The target was an HTH arsR-type domain-containing protein from Bacillales.

Its sequence, as modelled: MLSMMKLLQKNECCVCEFVEIFNIGQSAISQHLRKLKDVGLVRETRKGQWVFYSLNHTSDMYGLVQQILAFIPNQDQRIIALEKQGLRIICE

The starting nanobody, numbered sequentially along the chain: QVQLQESGGGLVQAGGSLRLSCAASGSTSSIDYMGWYRQAPGKEREFVAAIWSNGHTNYADSVKGRFTISRDNAKNTVYLQMNSLKPEDTAVYYCAVRLFSDPGKRYWGQGTQVTVSS

Modelled complex:
């Protein structure tokens, strides 16, 4: 869950991207994202045929979340690996 | 289990066209995406094109405008139309699929050789 939130610090991601990155089933990823959304930590944005997740900058907990995520290792290599495989979802 | 069978490879002159096919059989009810990758001798396997069940497509920059991926969901078959072929496109082309039901595994075909002569 924290690794997913760390990814969302600099990126928007779809469920399918998290499935590929973490090798965890779509149901488990969706459940994690639903919990985070229910407490207001993430938000959904529909772009074309996809739903993207991002950190909710308007959450009362946003500052605390940013402080916690500063202790989590950078996850950008996971996005780069996804791009090399052609599995990064980019809508324009 | 899913089995993949590629076809349509061969030898073609530069500027020519080929159409690759990949038919999936077995437990195919939950195919998420189907894609094409290629590997030239002495190089790493690289991405070519992918298509998701919702119709979204991705292409490597090197093939945009020349290659077109499509799928027939009723036949569980993915196609790669390759136009304006260049010697640089010479490689073994592999089909790959992922199932929603098996997120930790990608299924691969045996590959089909594409050779583009100058």
């Amino acid at each position: 869950m924290l690794s997913m939130m760390k990814l969302l610090q600099k990126n928007e991601c779809c469920v399918c991207e998290f499935v590929e990155i973490f090798n965890i089933g779509q149901s488990a990823i969706s459940q994690h994202l639903r919990k985070l959304k229910d407490v207001g930590l993430v938000r959904e944005t529909r772009k074309g045929q996809w739903v993207f997740y991002s950190l909710n900058h308007t959450s009362d907990m946003y500052g605390l979340v940013q402080q916690i995520l500063a202790f989590i290792p950078n996850q950008d290599q996971r996005i780069i690996a996804l791009e090399k495989q052609g599995l990064r979802i980019i809508c324009e | 289990q899913v089995q993949l069978q590629e076809s349509g490879g061969g030898l073609v002159q530069a500027g020519g066209s080929l159409r690759l096919s990949c038919a999936a059989s077995g437990s195919t009810s939950s195919i998420d995406y189907m894609g094409w990758y290629r590997q030239a001798p002495g190089k790493e396997r690289e991405f070519v094109a992918a298509i998701w069940s919702n119709g979204h497509t991705n292409y490597a920059d090197s093939v945009k405008g020349r290659f077109t991926i499509s799928r027939d969901n009723a036949k569980n078959t993915v196609y790669l139309q390759m136009n304006s072929l260049k010697p640089e496109d010479t490689a073994v082309y592999y089909c790959a699929v992922r199932l929603f039901s098996d997120p930790g595994k990608r299924y691969w075909g045996q590959g089909t050789q594409v050779t583009v002569s100058s």

Nothing here was measured: all structures and binding effects are computational predictions.

We begin with R106N, in the binder's CDR3, where the arginine had hydrogen-bonded to the target's Q85. Adding this substitution was predicted to make binding weaker. The asparagine found no steady partner, although the binder's R98 picked up packing against the target's L87. The shorter side chain probably could not span the gap. The starting design remained the incumbent, our best so far.

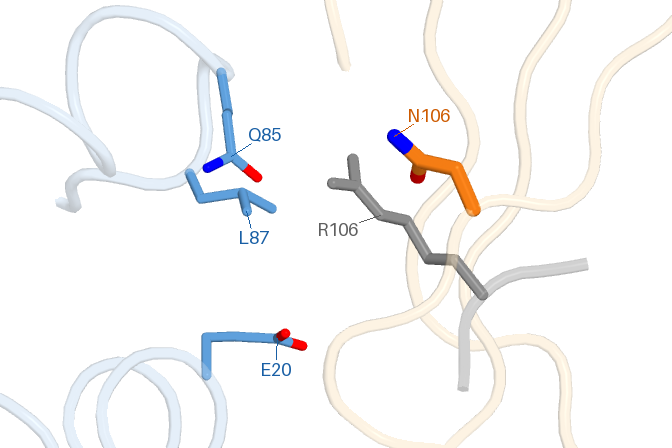
R106N near the target's E20, Q85 and L87, with the old side chain in gray, the new one in orange and target residues in blue. In every panel, a dashed line is a polar contact in that particular model; a bond that most other predictions lack is treated as absent in the text.

The next design paired N54S in CDR2 with K105L in CDR3. N54 had rested against the target's Q49 and W50, with a backbone hydrogen bond to Q49, while K105 had no lasting contact. In predicted binding, the advantage went to the incumbent. The variant could not be placed reliably on the target. Serine may have offered too little packing surface, but we can't separate that from the loss of the lysine.

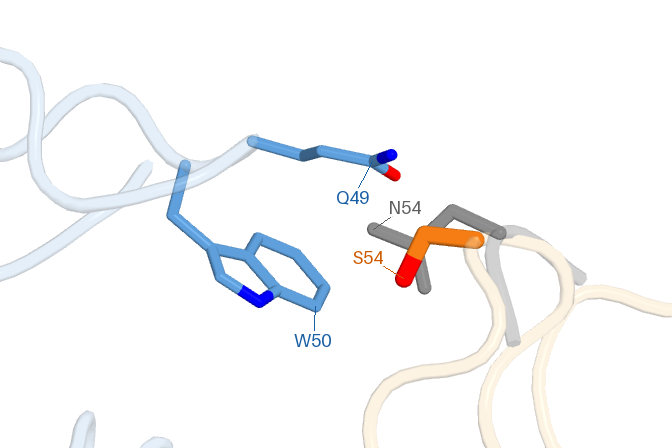
N54S beside the target's Q49 and W50.

Then came R98H, F100P and P103L, all in CDR3. R98 had formed a salt bridge with the target's E20, F100 had leaned on its Q26, and P103 had covered its I24 and G25. With these applied, contact with the target was expected to weaken greatly. No convincing arrangement emerged. Histidine is short and mostly uncharged, a poor stand-in for arginine, and relocating a proline could also have reshaped the loop.

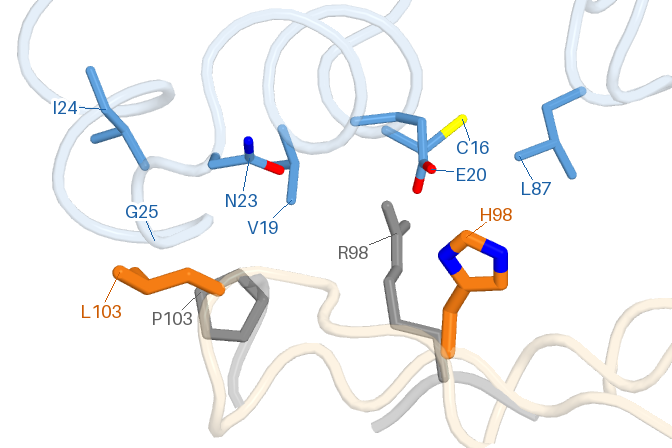
P103L and R98H laid onto the earlier design's pose, near target residues including E20, I24 and G25.

Another design combined A50S with F100L. The binder's A50, in CDR2, had only grazed the target's G86, while F100 had supplied the ring against the target's Q26. For this variant, expected binding was far weaker than the incumbent's. Its position on the target was uncertain, so the cost could have come from the added hydroxyl, the missing ring, or both.

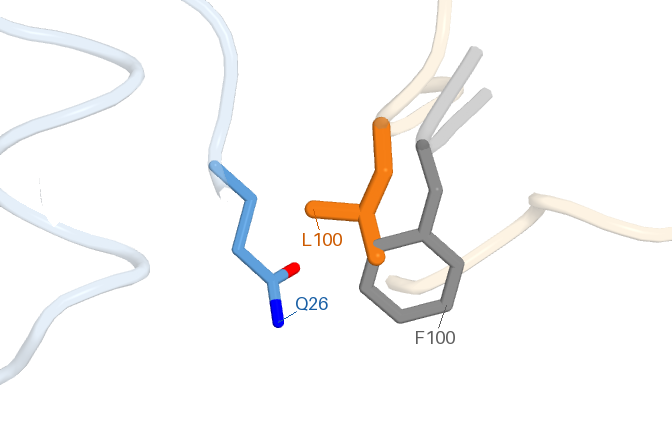
F100L next to the target's Q26.

A50S appeared again with N54T, changing CDR2 both beside the target's G86 and where the asparagine met the target's Q49 and W50. Relative to the incumbent, this design was predicted to bind much worse. There were no dependable contacts to inspect. Threonine branches close to the backbone and may have suited the loop poorly, though A50S could equally have been responsible.

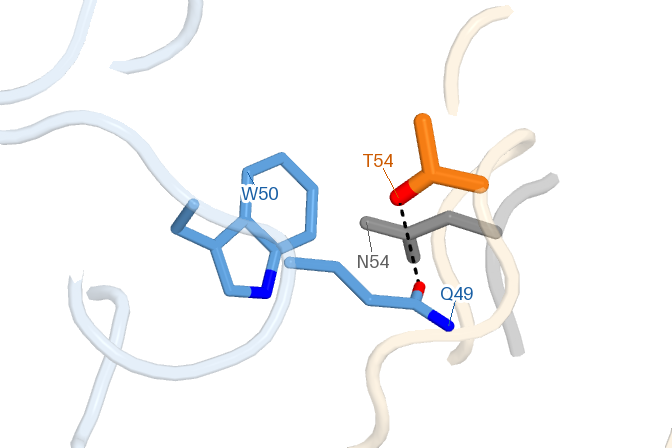
N54T with the target's Q49 and W50.

Back in CDR3, R98I, F100Y and P103L replaced the residues that had touched, respectively, the target's E20, its Q26, and its I24 and G25. The combination was predicted to be highly detrimental to binding, and it yielded no trustworthy complex. Isoleucine cannot form a salt bridge with glutamate, which was one plausible cost among these changes.

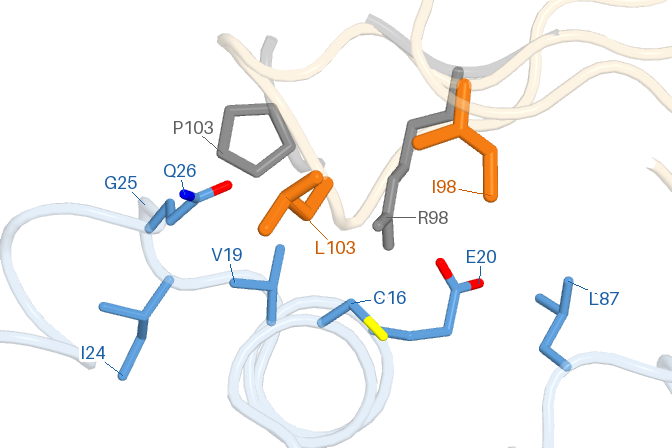
P103L and R98I superimposed on the earlier design's pose, near target residues including E20, I24, G25 and Q26.

F100A, on its own, cut the ring that lay against the target's Q26 down to a methyl group. Adding it was expected to loosen binding. The nanobody no longer had a well-defined placement. Since nothing else had changed, we can infer that the phenylalanine mattered, perhaps by giving the glutamine a broad, flat surface to lie on.

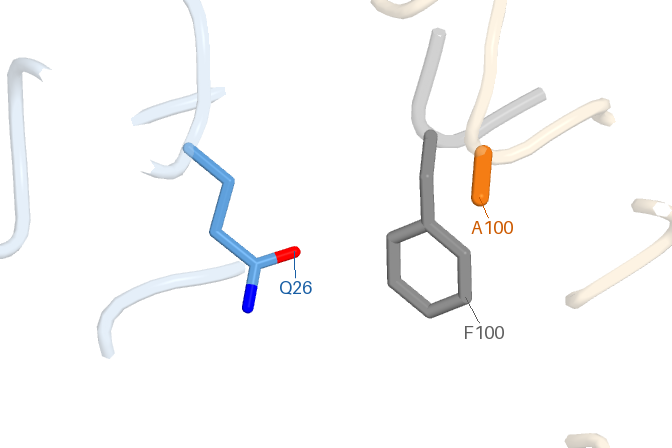
F100A facing the target's Q26.

Still working from the starting sequence, the next design brought together Y33V in CDR1 and D102E and G104P in CDR3. Y33 had packed against the target's L87, D102 had lacked a steady partner, and G104 had just brushed the target's N23. Against the incumbent, the predicted advantage went to the variant.

V33 kept the contact with L87. E102 reached the target's G25 and hydrogen-bonded to its S27, backbone included, while P104 settled against the target's V19, N23 and I24. In exchange, the binder's P103 lost its packing and N54 its backbone hydrogen bond. Glutamate's extra reach and proline's rigid, nonpolar ring were plausible contributors, though this design isolated neither. All three substitutions were carried forward.

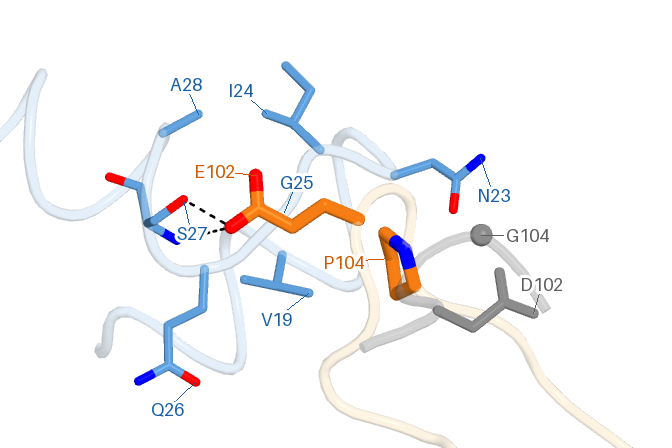
G104P and D102E among target residues including V19, N23, I24, G25 and S27.

P104S then put a small polar residue where the proline had met the target's V19, N23 and I24. When it was applied, the modelled interaction weakened sharply. Serine held on to N23 alone. The binder's E102 also lost its packing on the target's G25 and a hydrogen bond to S27, although N54 in CDR2 recovered its backbone bond. This suggested that proline both covered a nonpolar patch and positioned its neighbours in the loop.

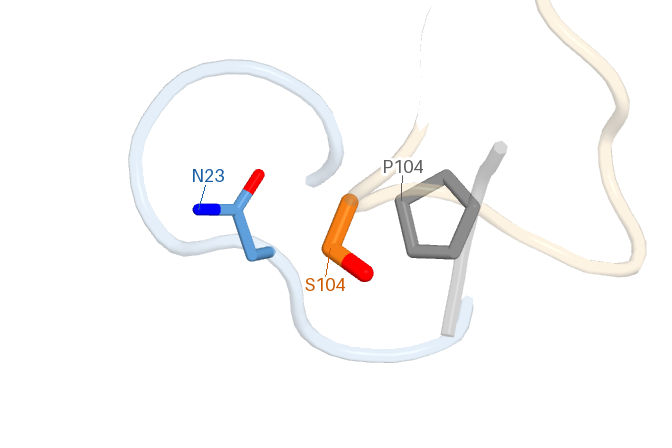
P104S by the target's N23, with the old binder laid onto the new pose.

In CDR2, H56W enlarged a histidine that had hydrogen-bonded to the target's W50 and packed against both W50 and I89. For this variant, binding was expected to be stronger than the incumbent's. Tryptophan kept the packing without the hydrogen bond. Elsewhere, the binder's N54 regained its backbone bond with the target's Q49, and R106 switched from the target's Q85 to its N23. The binder's N58 and E102 gave up hydrogen bonds to the target's R88 and S27, respectively. A larger ring may have covered the hydrophobic surface better, but so many shifts left the cause unclear. This design became the incumbent.

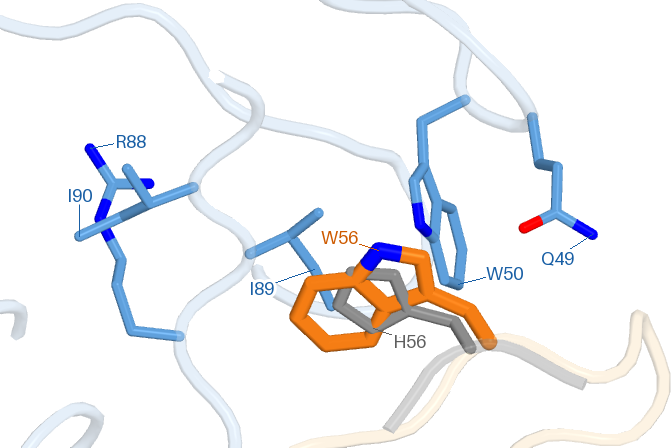
H56W amid the target's Q49, W50, R88, I89 and I90.

Nearby, N58D changed an asparagine that had hydrogen-bonded to the backbone of the target's G86. Relative to the incumbent, it was predicted to bind far worse, and no reliable binding geometry was found. Aspartate is almost the same size, but it carries a negative charge and lacks the amide's hydrogen-bond donor. If the partner was a backbone carbonyl, attraction would have turned into repulsion.

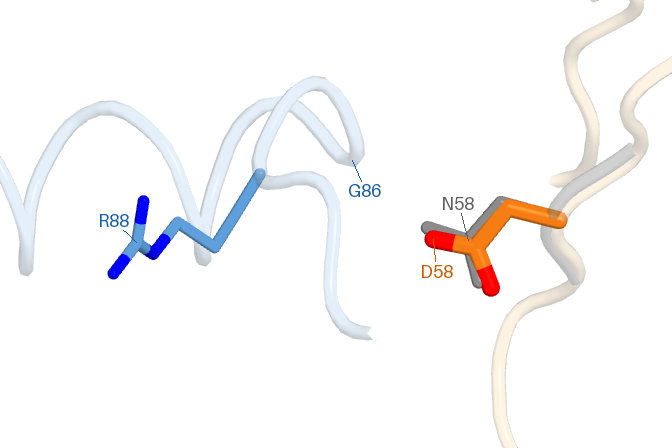
N58D placed on the earlier design's pose, beside the target's G86 and R88.

Next, T28V in CDR1 was paired with W56H. T28 had made no steady contact, and W56 had lain against the target's W50 and I89. Applied to this binder, the pair was predicted to be beneficial for binding. The restored histidine kept the packing and hydrogen-bonded to W50 again. The binder's N54 gained packing on the target's Q49, and E102 recovered a hydrogen bond to the target's S27.

Notice that this sequence differed from the earlier H56 incumbent only by T28V. That pointed to a benefit from the valine, yet V28 had no steady target partner either, so its contacts didn't explain the gain. The new incumbent carried V28 and H56 forward.

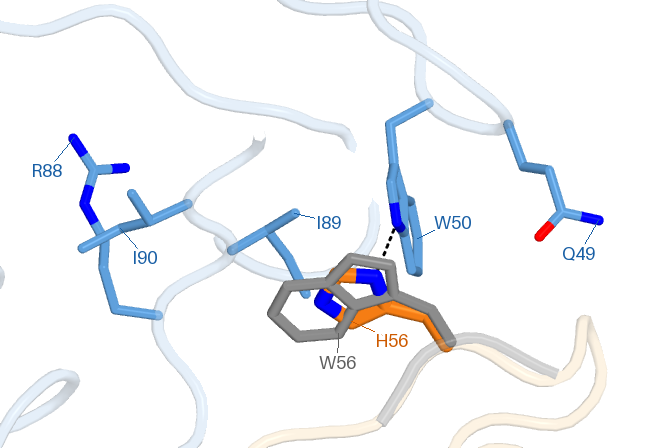
W56H amid the target's Q49, W50, R88, I89 and I90.

N54D, F100Y and P104T followed. N54 had engaged the target's Q49 and W50, F100 its Q26, and P104 its V19, N23 and I24. Adding all three was expected to make binding much weaker. The complex was too uncertain to interpret. Losing the proline was a reasonable suspect, given the serine result, but the new charge and hydroxyl at the other positions could have contributed.

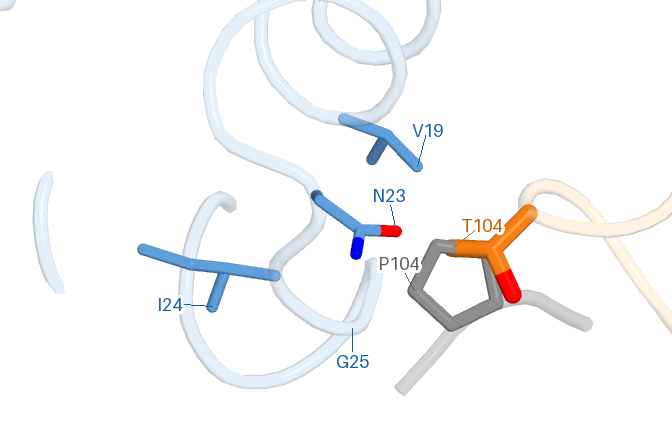
P104T near the target's V19, N23, I24 and G25.

Another design combined N54Y, N58Y and F100L. The two asparagines had hydrogen-bonded with the target's Q49 and G86, and the phenylalanine had met its Q26. The computed comparison favoured the incumbent by a wide margin. No clear docking arrangement came out. Two bulky tyrosines may have crowded CDR2, while CDR3 lost its aromatic contact at the same time.

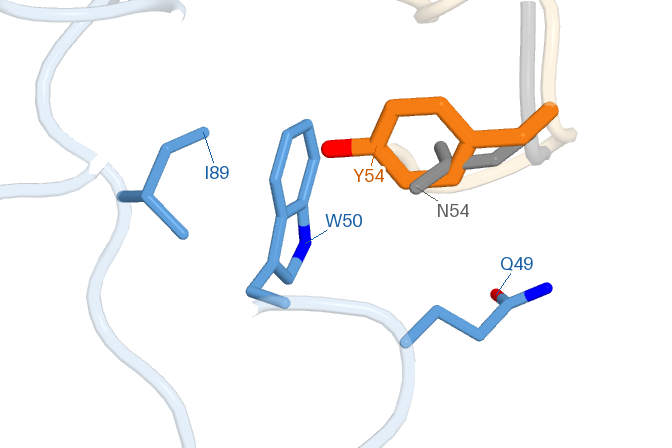
N54Y overlaid on the earlier design's pose, with the target's Q49, W50 and I89.

Now consider W52Y, H56L and E102H. W52 had nestled among the target's W50, L87 and I89, H56 had shared W50 and I89, and E102 had engaged the target's G25 and S27. With these applied, the hold on the target was predicted to weaken severely. The model offered no credible placement. Reduced aromatic surface in CDR2 and the missing carboxylate in CDR3 could each have hurt.

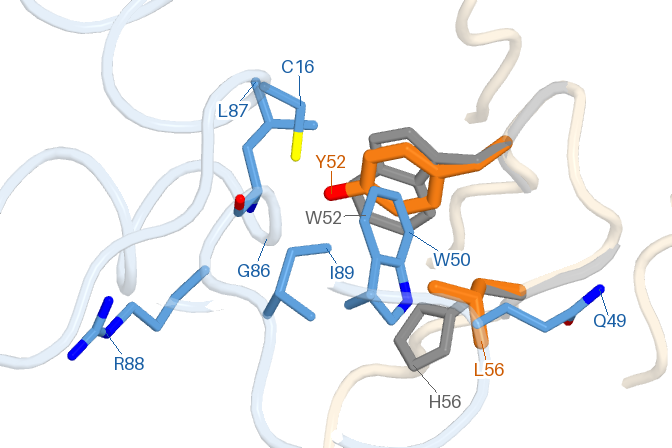
W52Y and H56L laid onto the earlier design's pose, near target residues including W50, L87 and I89.

V33G and R98K altered the valine against the target's L87 and the arginine paired with its E20. For this variant, we'd expect binding far below the incumbent's. Its contacts could not be assigned with confidence. Lysine kept the charge but lacked arginine's reach and forked hydrogen-bonding group, and glycine removed a side chain altogether. Either might have accounted for the drop.

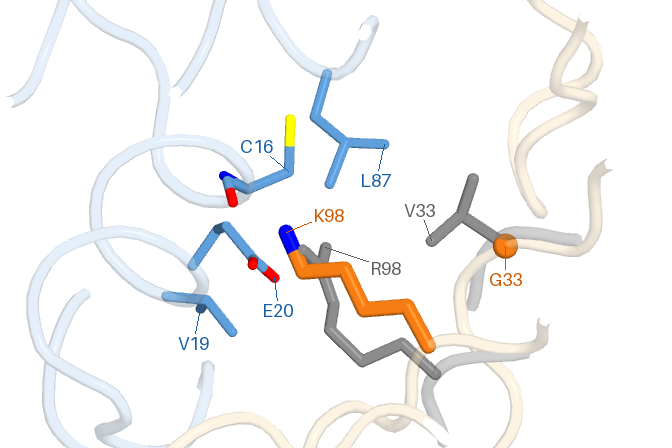
R98K and V33G set onto the earlier design's pose, with the target's C16, V19, E20 and L87.

V33G was also tried with P103K, removing the same valine from the target's L87 and replacing a proline that by now only skimmed the target's N23 and G25. Relative to the incumbent, predicted binding was much poorer, again without a dependable structure. Both V33G designs fitted a need for packing at that position, but neither isolated it, and P103 may have helped shape CDR3.

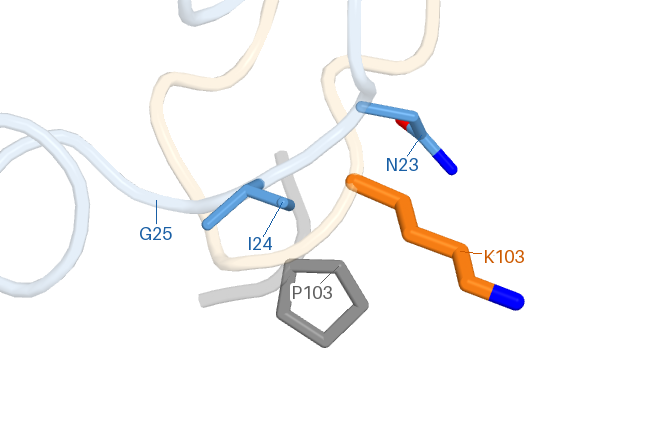
P103K superimposed on the earlier design's pose, by the target's N23, I24 and G25.

P104L placed a larger hydrophobic side chain where proline had touched the target's V19, N23 and I24. It was predicted to be strongly detrimental to binding. Like serine, leucine retained only N23. The binder's F100 came off the target's Q26, and E102 lost packing on the target's G25 and a hydrogen bond to its S27. New contacts from the binder's P103 and R106, to the target's V19 and Q85, did not compensate. With polar and nonpolar replacements both faring badly, proline's shape and backbone constraint seemed to be what counted.

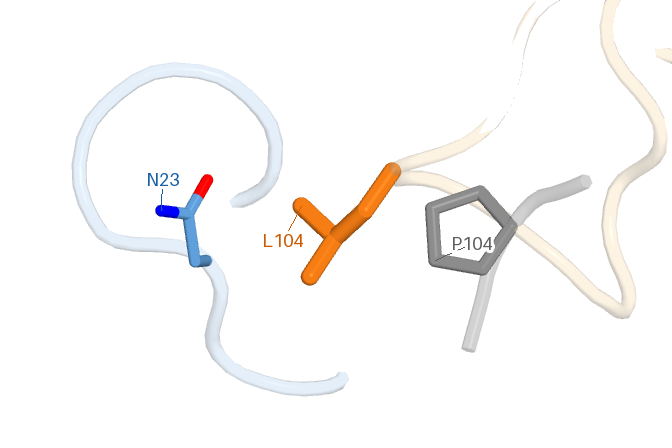
P104L by the target's N23, with the old binder overlaid on the new pose.

V33F, F100Y and S101D changed the residues lying against the target's L87 and Q26, along with a serine at the fringe of its G25. Adding these was expected to weaken binding considerably. Yet F33 and Y100 kept the same partners, and D101 stayed marginal, while the binder's R106 moved its hydrogen bond from the target's N23 to Q85. Those contacts did not explain so large a loss.

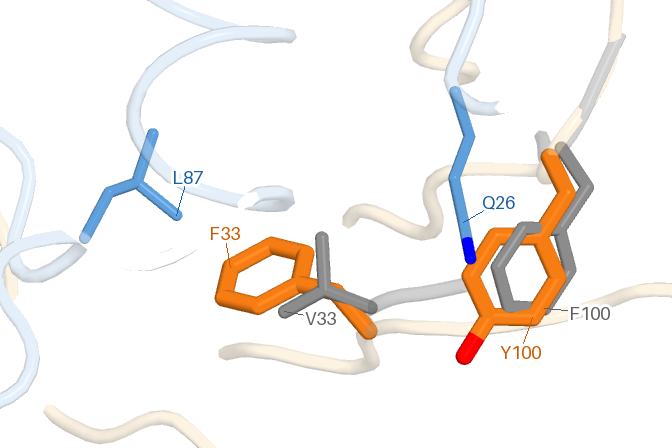
V33F and F100Y with the target's L87 and Q26.

The best design overall therefore carried T28V, Y33V, D102E and G104P. It had a confidently modelled interface and was predicted to bind far better than the starting nanobody.

Its sequence: QVQLQESGGGLVQAGGSLRLSCAASGSVSSIDVMGWYRQAPGKEREFVAAIWSNGHTNYADSVKGRFTISRDNAKNTVYLQMNSLKPEDTAVYYCAVRLFSEPPKRYWGQGTQVTVSS

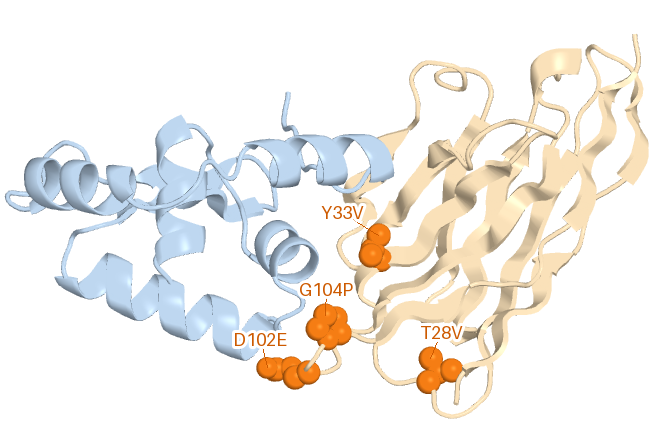
The whole final complex, with the target in pale blue, the binder in pale orange and side chains that differ from the start as orange spheres.

So what did this target want? Around its W50, L87 and I89, the predictions favoured nonpolar and aromatic packing, supplied by the binder's V33, W52 and H56, with tryptophan also accommodated at 56. Compact, neutral amides at binder positions 54 and 58 met the target's Q49 and the backbone of its G86. The framework took part too: Y37 and F47 lay against the target's Q85, and E44 paired with its K84.

In CDR3, the predictions favoured long, positive arginines at 98 and 106 for the target's E20, phenylalanine at 100 for its Q26, glutamate at 102 for its G25 and S27, and a rigid proline at 104 for its V19, N23 and I24. The clearest things to avoid, each predicted to hurt on its own, were swapping that proline for serine or leucine, putting aspartate at 58, stripping the ring from 100 and shortening 106 to asparagine. Glycine at 33 and replacements at 52, 54 or 98 were also disfavoured, though only ever in combination with other substitutions.